Editing a minibinder against a RelE/ParE family toxin

The target is a type II toxin-antitoxin system RelE/ParE family toxin from Methylococcaceae.

Target sequence: MNWSVQIKEKAVKSLAKINRKDAETIWHFLENELPTMENPRQKGKALVVEFRGMWRYRIGDYRIICEIQDQKVTVMVIEVEHRSKVYKLH

Starting binder sequence: MLSKKEKRKELKKDYKKAMKIAKELTKLAKKQKDEDAAADAKILYRIMKSALKEAKNNPKLDIDKGRKEVQKAIKQFKKERAKAKKKAAQ

Predicted structure:
Amino acid sequence: MNWSVQIKEKAVKSLAKINRKDAETIWHFLENELPTMENPRQKGKALVVEFRGMWRYRIGDYRIICEIQDQKVTVMVIEVEHRSKVYKLH
Amino acid sequence: MLSKKEKRKELKKDYKKAMKIAKELTKLAKKQKDEDAAADAKILYRIMKSALKEAKNNPKLDIDKGRKEVQKAIKQFKKERAKAKKKAAQ
Repeated sequence: MNWSVQIKEKAVKSLAKINRKDAETIWHFLENELPTMENPRQKGKALVVEFRGMWRYRIGDYRIICEIQDQKVTVMVIEVEHRSKVYKLH
Repeated sequence: MLSKKEKRKELKKDYKKAMKIAKELTKLAKKQKDEDAAADAKILYRIMKSALKEAKNNPKLDIDKGRKEVQKAIKQFKKERAKAKKKAAQ
């Protein structure tokens, strides 16, 4: 069973600004690894236990912030941010 | 017995409480120079702030579900705060 991985516009824009090598590593995870997981929660970490499906994966120094929508069998990628940039979010 | 209006007021209060604890977690993580913990705590704050904004602006919000979710988050954040304070005292 495959999960649909959808990516919000803000996350796509963030990926476009990341250096090529890191972006390729993150895209590989989003396109090949995440959709094929039987349980998308087998990796990463719940940001808040059972709060709106909010989940976080860590790929190198980047955080991939997601909402896992079990009823739609979908992982919605909300944001991709470098670890240090999270300190200065507006 | 609480009215819908009073339940919504309590929900907003709970989100503000969760935000305060997440801010404390950020300060504790920074004092310990734990960049990963600080980044995660700032994400927790942002999630609760976004949830507070929805509670203010979305008349169709499921208030009862929201209250259950935020109470679990507060309990989790308090446990994390207690652990961080205990480690700092050693």

Every structure and every effect on binding described here comes from computational prediction, not from measurement.

Relative to the starting design, our first incumbent, Lys72Ser is predicted to bind about the same. In the binder's third helix, Lys72 forms a salt bridge with target Glu50, whereas the shorter serine hydrogen bonds to the backbone of target Val49. One polar contact seems to compensate for the other, and the edit is not kept.

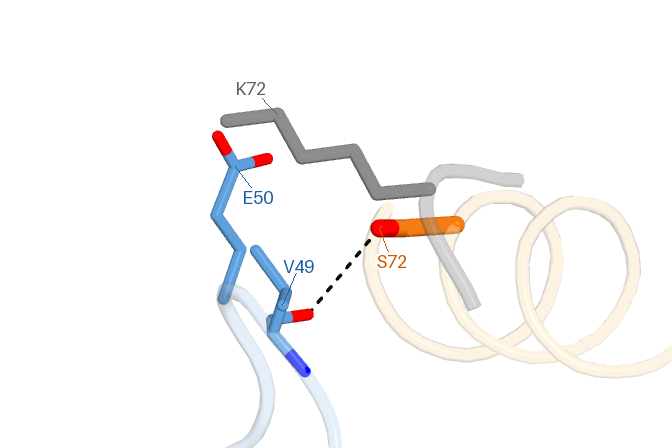
Lys72Ser beside target Val49 and Glu50, with the old side chain gray, the new one orange and target residues blue, as in all the close-ups. These views use one predicted model apiece and draw its polar contacts as dashes; only those that persist from model to model count as bonds in the text.

With Gln76Glu in place, the binder is predicted to outperform the incumbent. Gln76, also in the third helix, hydrogen bonds to the backbone of target Leu47 and Val49, while glutamate rests against Val49. Binder Asp40, Phe77 and Glu80 gain packing on the same target loop, although salt bridges to target Lys45 and Glu50 disappear. The benefit may come from a better overall fit on the loop. This mutant becomes the incumbent.

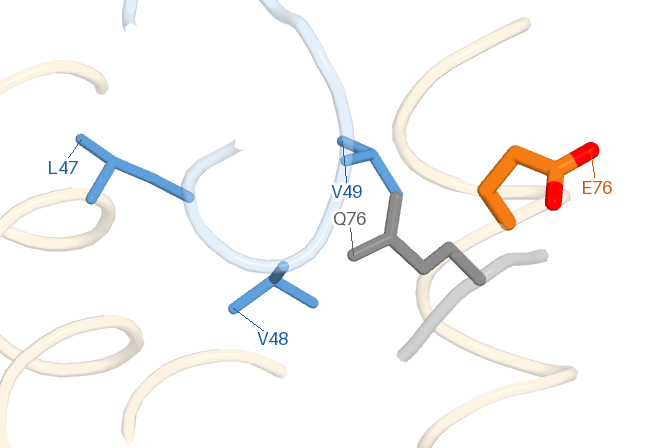
Gln76Glu with target Leu47, Val48 and Val49.

Scoring of Asp40Asn+Glu54Tyr+Glu69Gly places its predicted binding far below the incumbent's. The edits remove the acids that pair with target arginines: Asp40 with Arg56 and Arg63, and Glu54 and Glu69 with Arg52. No reliable bound arrangement emerges for the mutant. Lost charge pairing is a plausible cause, but we cannot single out one edit.

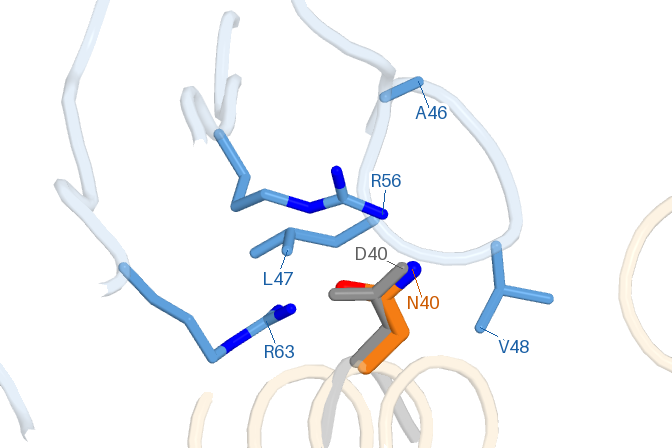
Asp40Asn, with the mutant laid onto the earlier design's pose, near target Leu47, Val48, Arg56 and Arg63.

Here is how the Ile43Ala+Ala73Ser mutant fares: it is predicted to bind better. In the second helix, Ile43 touches target Leu47 and Ile65, and alanine retains only Leu47. In the third, Ala73 lies against target Phe51, while serine just grazes Val49, Glu50 and Phe51. Binder Tyr15 gains packing on Phe51, and the backbone of binder Ala39 gains a hydrogen bond to target Arg63, though Asp36 loses its salt bridge there. Less bulk at 43 may let the helix settle differently, but neither edit is tested alone. Both are carried forward.

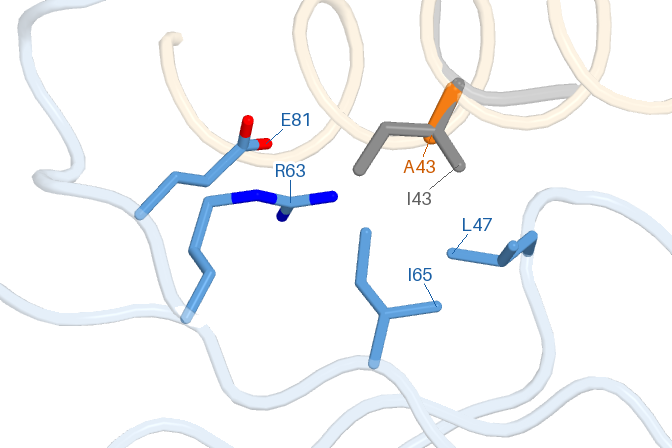
Ile43Ala with target Leu47, Arg63, Ile65 and Glu81.

If the binder is edited by Leu44Met+Glu76Gln+Glu80Asp, it is expected to bind about as strongly. Methionine keeps leucine's hydrophobic contacts with target Leu47 and Phe51, exchanging Val48 for Val49. Glutamine at 76 still sits on Val49, and the shorter aspartate at 80 hardly reaches Val48. Reversing the earlier Gln76Glu edit has no visible cost in this company, so its value may depend on context. The incumbent stays.

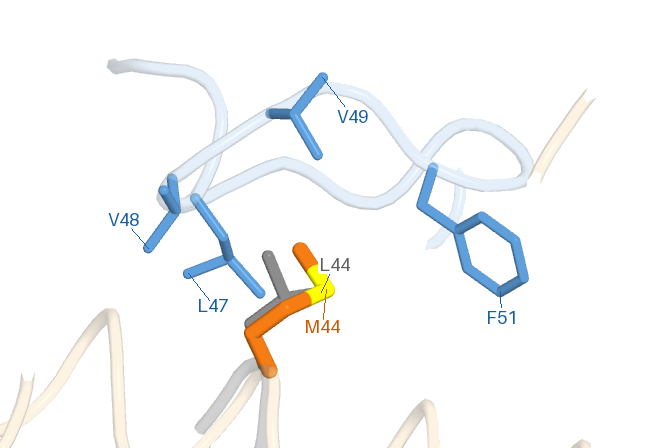
Leu44Met with target Leu47, Val48, Val49 and Phe51.

Benchmarked against the incumbent, Asp36Glu ranks about equally for predicted binding. Asp36, in the second helix, forms salt bridges with target Arg58 and Arg83. The longer glutamate pairs with Arg56, Arg58 and Arg63 and hydrogen bonds to Tyr87, while binder Glu35 loses its bridge to Arg83. This arginine-rich patch apparently offers partners for an acid of either length. Asp36 is retained.

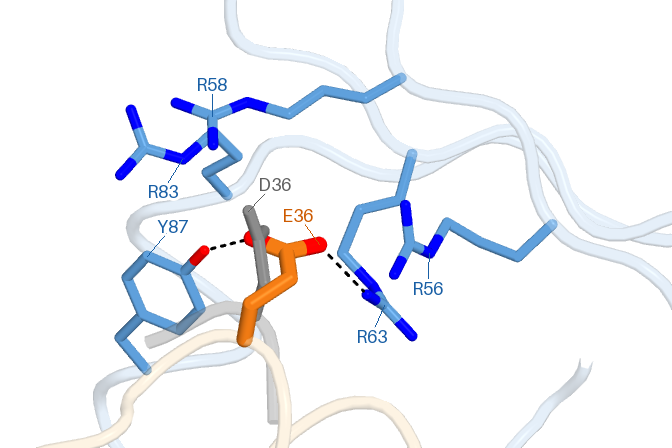
Asp36Glu among target Arg56, Arg58, Arg63, Arg83 and Tyr87.

Relative to the incumbent, Ala39Val+Arg46Tyr+Ser73Leu is predicted to bind worse. Valine at 39 still touches target Arg63 but loses alanine's backbone hydrogen bond to it and the contact with Val86. Tyrosine at 46 finds no lasting partner, where arginine pairs with target Glu79 and Glu81. Leucine at 73 does pack on Phe51, but binder Asp40 loses its bridge to Arg63. Crowding and lost charge pairs could both contribute, and none of the edits is kept.

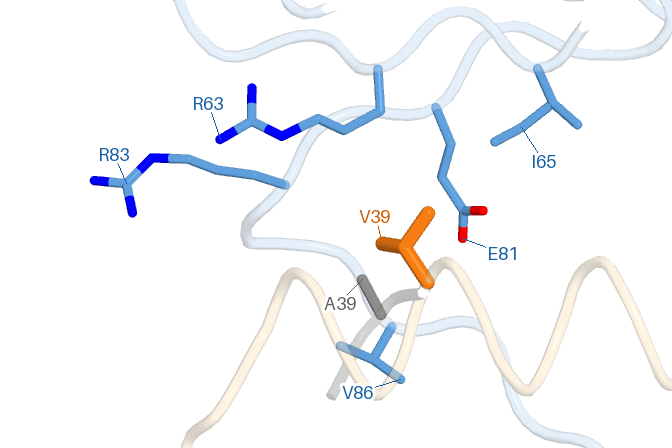
Ala39Val with target Arg63, Ile65, Glu81, Arg83 and Val86.

With Ser73Gly in place, the binder is predicted to match the incumbent. Serine only brushes target Val49, Glu50 and Phe51, and glycine only brushes Phe51. Binder Phe77 moves its packing from Val48 to Phe51 as Tyr15 leaves that ring. The serine hydroxyl seems to contribute little in this design, though it remains in the incumbent.

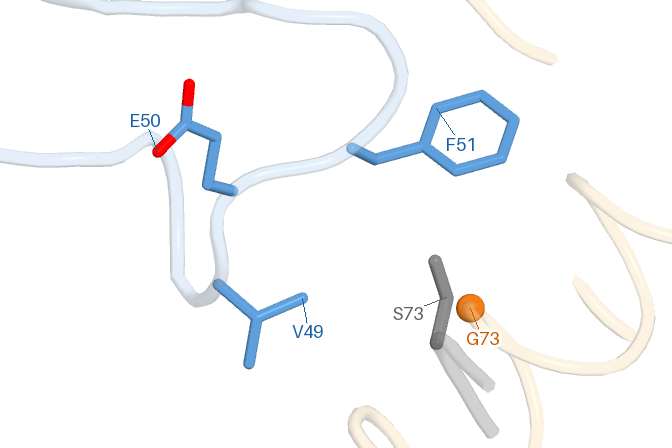
Ser73Gly beside target Val49, Glu50 and Phe51.

Scoring of Lys42Ala places it about level with the incumbent in predicted binding. Both lysine and alanine at this second-helix position make only glancing contact with target Val86. Binder Lys30 gains packing and a backbone hydrogen bond at Val86, and Glu35 packs against target Arg83, but these additions bring no clear gain. Lys42 looks dispensable, yet stays for now.

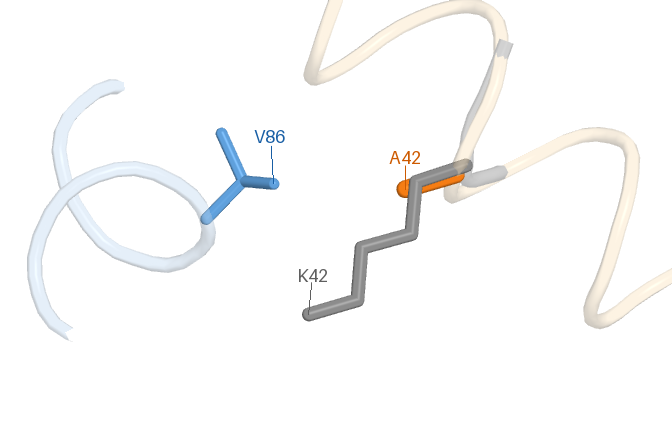
Lys42Ala next to target Val86.

As for the Glu35Gln mutant, it is predicted to bind about the same. The binder's salt bridge to target Arg83 becomes a hydrogen bond, and packing on Tyr87 persists. A neutral polar group of similar shape appears sufficient here. The incumbent is unchanged.

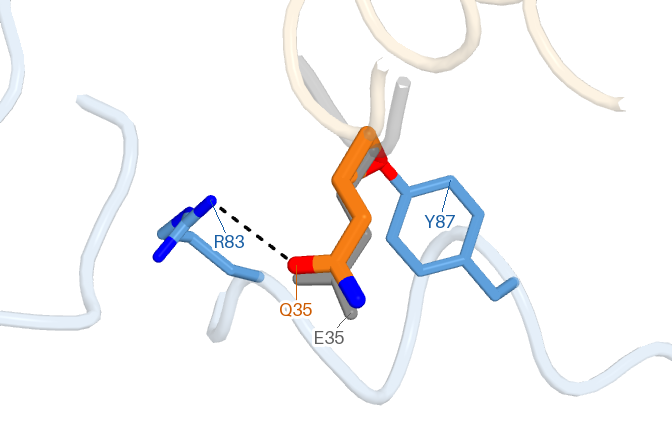
Glu35Gln with target Arg83 and Tyr87.

If the binder is edited by Glu69Val, it is expected to bind less strongly. Glu69, in the third helix, packs on target Phe51 and forms a salt bridge with Arg52. Valine keeps only the packing, and binder Tyr15 also loses its hydrogen bond to Arg52. The arginine probably prefers a polar or acidic neighbor to a branched hydrocarbon. Glu69 stays.

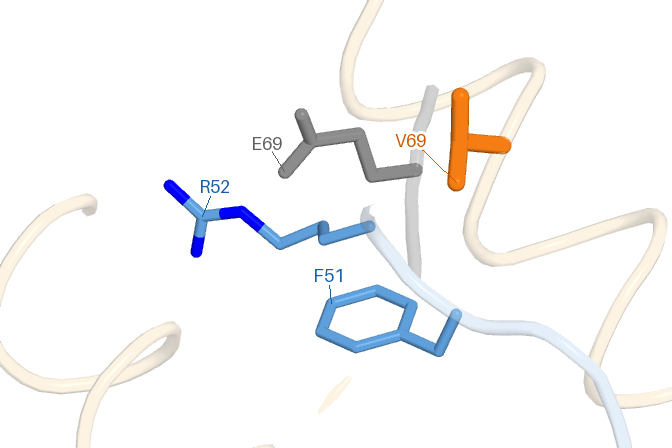
Glu69Val with target Phe51 and Arg52.

Benchmarked against the incumbent, Ala37Val+Lys42Ala+Ala51Leu ranks higher for predicted binding. All of these edits lie in the second helix. Ala37 has no steady partner, but valine reaches target Val48. Ala51 just grazes target Arg52, whereas leucine packs on Phe51, as binder Tyr15 loses its contacts with both. Position 42 remains marginal, and the Lys30 and Glu35 gains seen with Lys42Ala return. Because that edit alone was neutral, the added hydrophobic packing at 37, 51 or both is the likelier explanation. This mutant becomes the incumbent.

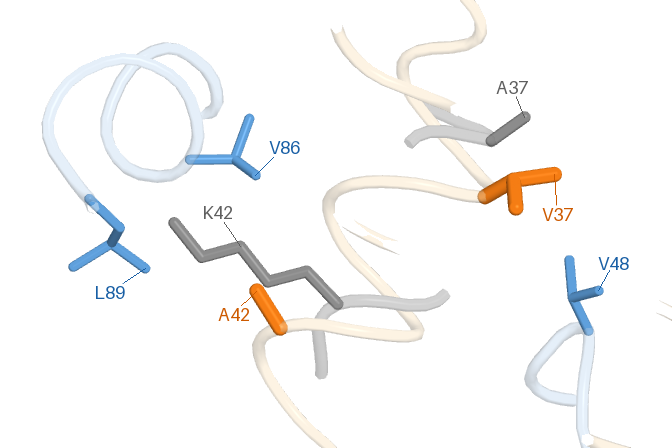
Lys42Ala and Ala37Val with target Val48, Val86 and Leu89.

Relative to the incumbent, Asp40Val is predicted to bind far worse. From the second helix, Asp40 forms salt bridges with target Arg56 and Arg63, hydrogen bonds to the backbone of Val48, and packs on Leu47, Val48 and Arg56. Valine can supply none of the polar interactions, and the model finds no dependable way to dock the mutant. This single edit marks Asp40 as a likely anchor, and the aspartate stays.

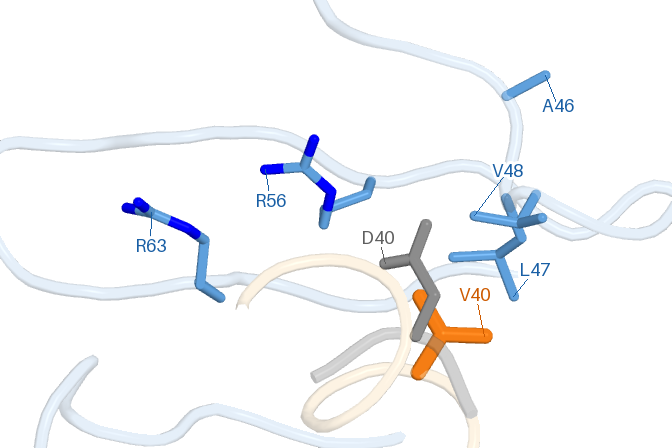
Asp40Val with target Ala46, Leu47, Val48, Arg56 and Arg63.

With Asp40Met+Phe77Ser in place, the binder is predicted to fall far short of the incumbent. Methionine packs against target Lys45, Leu47, Val48 and Arg56, but lacks aspartate's salt bridges and hydrogen bond. Serine at 77 gives up most of phenylalanine's contact with target Val49, and binder Lys30 lets go of Val86. Either edit may contribute, but the result fits the idea that packing cannot replace the charge at 40. Both are discarded.

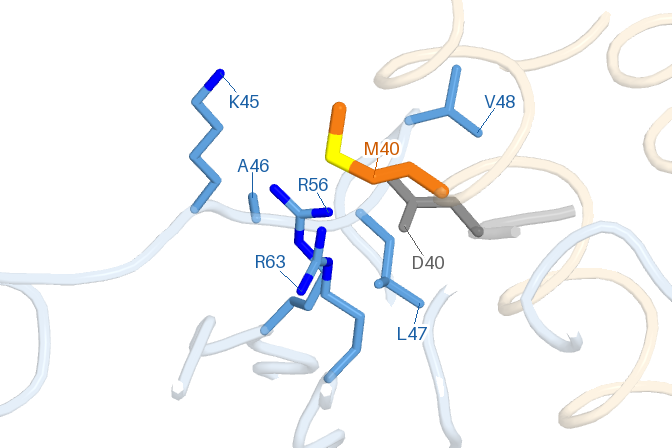
Asp40Met with target Lys45, Leu47, Val48, Arg56 and Arg63.

Scoring of Glu69Asp places its predicted binding about level with the incumbent's. Both acids lie against target Phe51 and Arg52, and binder Lys72 picks up a contact with Glu50. Unlike valine, aspartate keeps a negative charge near the arginine, which may explain why it is tolerated even without a salt bridge. Glu69 is retained.

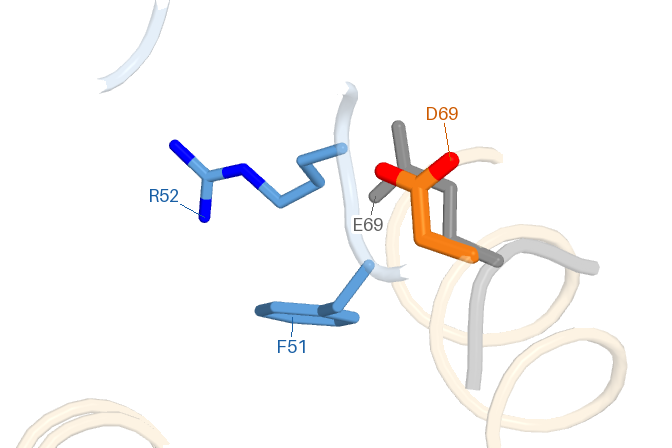
Glu69Asp with target Phe51 and Arg52.

Here is how the Ser73Asp mutant fares: it is predicted to bind far worse. In the current incumbent, Ser73 hydrogen bonds to the backbone of target Glu50 and packs on Phe51. Aspartate loses that bond but gains a salt bridge with Arg52, while binder Glu35 loses its hold on Arg83. Since glycine was tolerated earlier, the missing hydrogen bond is probably not the whole story. Confining a carboxylate beside Phe51 and the acidic Glu50 may cost more than the new bridge repays. Serine stays.

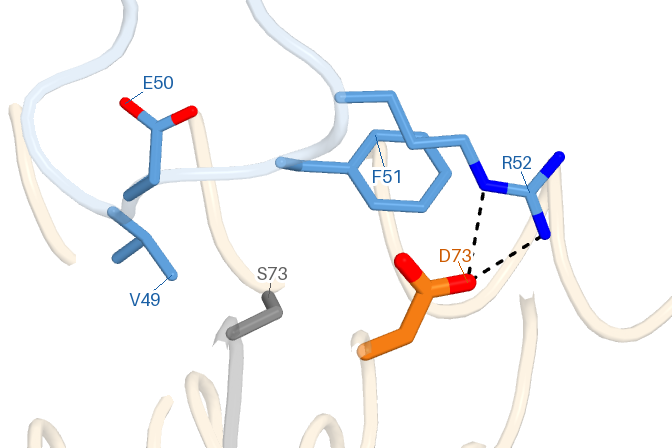
Ser73Asp with target Val49, Glu50, Phe51 and Arg52.

If the binder is edited by Lys23Ser+Leu44His+Glu76Ile, it is expected to bind much less strongly. Position 23, in the first helix, has no steady target contact either way. Histidine at 44 keeps target Leu47 and Val49 and adds a backbone hydrogen bond to Val49, but loses Phe51. Isoleucine at 76 packs on Val49 and gives up glutamate's hydrogen bond to the Glu50 backbone, and binder Ser73 loses its own. A polar ring at a hydrophobic site and the reverse swap at 76 are both suspects. The incumbent stands.

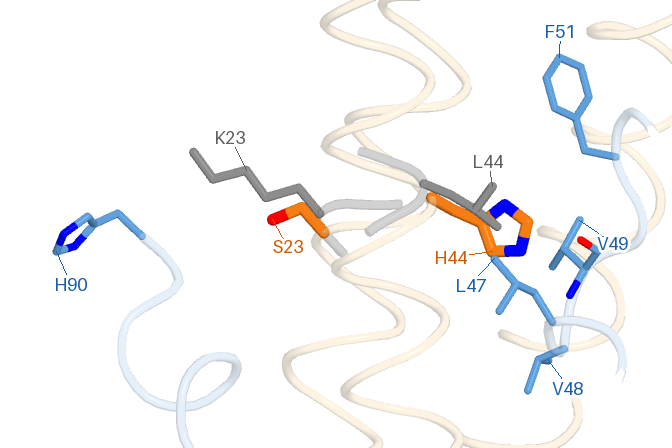
Leu44His and Lys23Ser with target Leu47, Val48, Val49, Phe51 and His90.

Benchmarked against the incumbent, Asp40Val+Glu76Ala ranks far lower for predicted binding. The edits remove the binder's salt bridges from position 40 to target Arg56 and Arg63, along with hydrogen bonds to the Val48 and Glu50 backbone, and no trustworthy complex results. Asp40Val does this much damage alone, so we learn little about alanine at 76. Neither is kept.

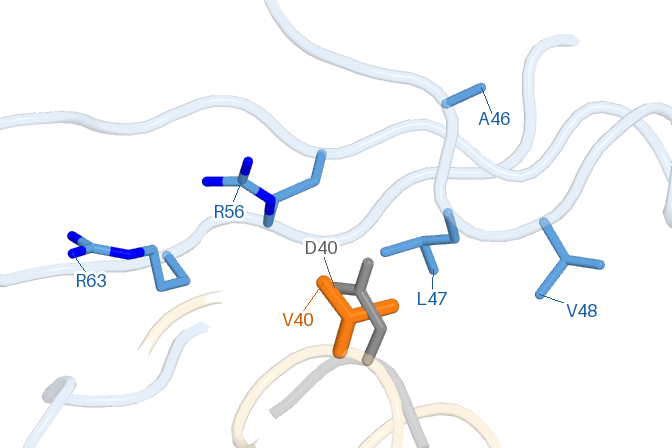
Asp40Val in the double mutant, with target Leu47, Val48, Arg56 and Arg63.

Relative to the incumbent, Glu76Arg is predicted to bind about the same. Both side chains pack on target Glu50, with arginine replacing the backbone hydrogen bond by a salt bridge. Binder Glu35 and Glu69 lose packing on Arg83 and Phe51, respectively. Tolerance of a charge reversal suggests that position 76 needs no particular charge. Glu76 stays.

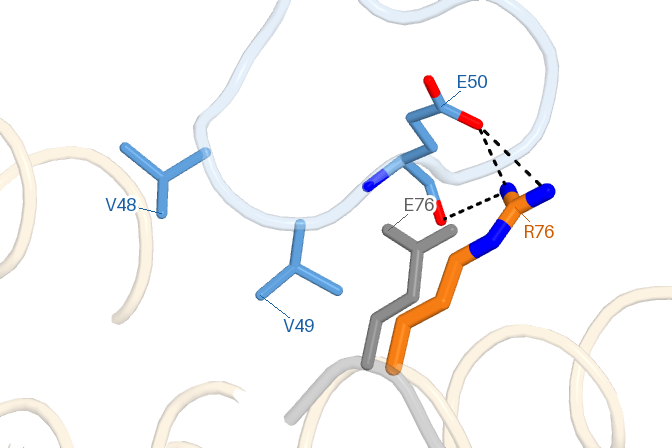
Glu76Arg with target Val48, Val49 and Glu50.

The best design overall is the last incumbent, carrying Ala37Val+Lys42Ala+Ile43Ala+Ala51Leu+Ala73Ser+Gln76Glu. It is predicted to bind far better than the starting design, with a confidently modelled interface.

Final binder sequence: MLSKKEKRKELKKDYKKAMKIAKELTKLAKKQKDEDVAADAAALYRIMKSLLKEAKNNPKLDIDKGRKEVQKSIKEFKKERAKAKKKAAQ

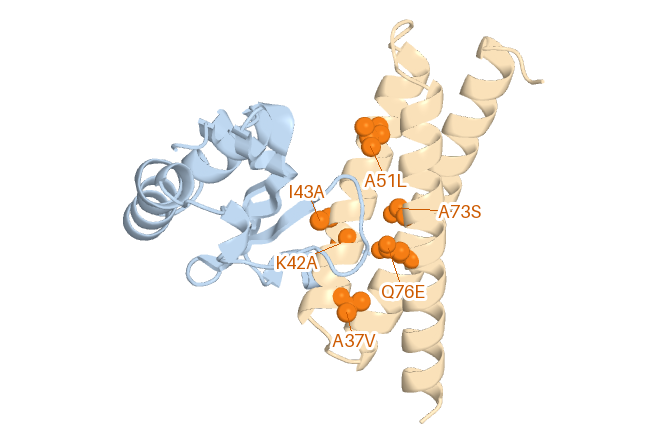
The whole final complex, with the target pale blue, the binder pale orange and side chains that differ from the start as orange spheres.

The predictions favor, above all, an aspartate at binder position 40, pairing with target Arg56 and Arg63 and bonding to the Val48 backbone. Around it, they favor hydrophobic cover for target Leu47, Val48, Val49 and Phe51, supplied by binder Val37, Leu44, Ile47, Met48, Leu51 and Phe77. Acids of either length suit position 36, in the arginine-rich patch, and position 69, beside target Arg52. Binder Arg46 complements target Glu79 and Glu81, and Lys30 holds the backbone near Val86, though neither is tested alone.

The predictions also favor small side chains at 39, 43 and 73, with the evidence for 39 and 43 coming only from combined edits. Position 35 accepts glutamate or glutamine, 76 accepts long polar side chains of either charge, and 42 and 72 can be shortened. They argue against removing the acid at 40, placing valine at 69 or putting aspartate at 73, and more tentatively against polar replacements at 44 and 77. A new salt bridge or extra packing is worth little in these models if it comes at the expense of the surrounding fit.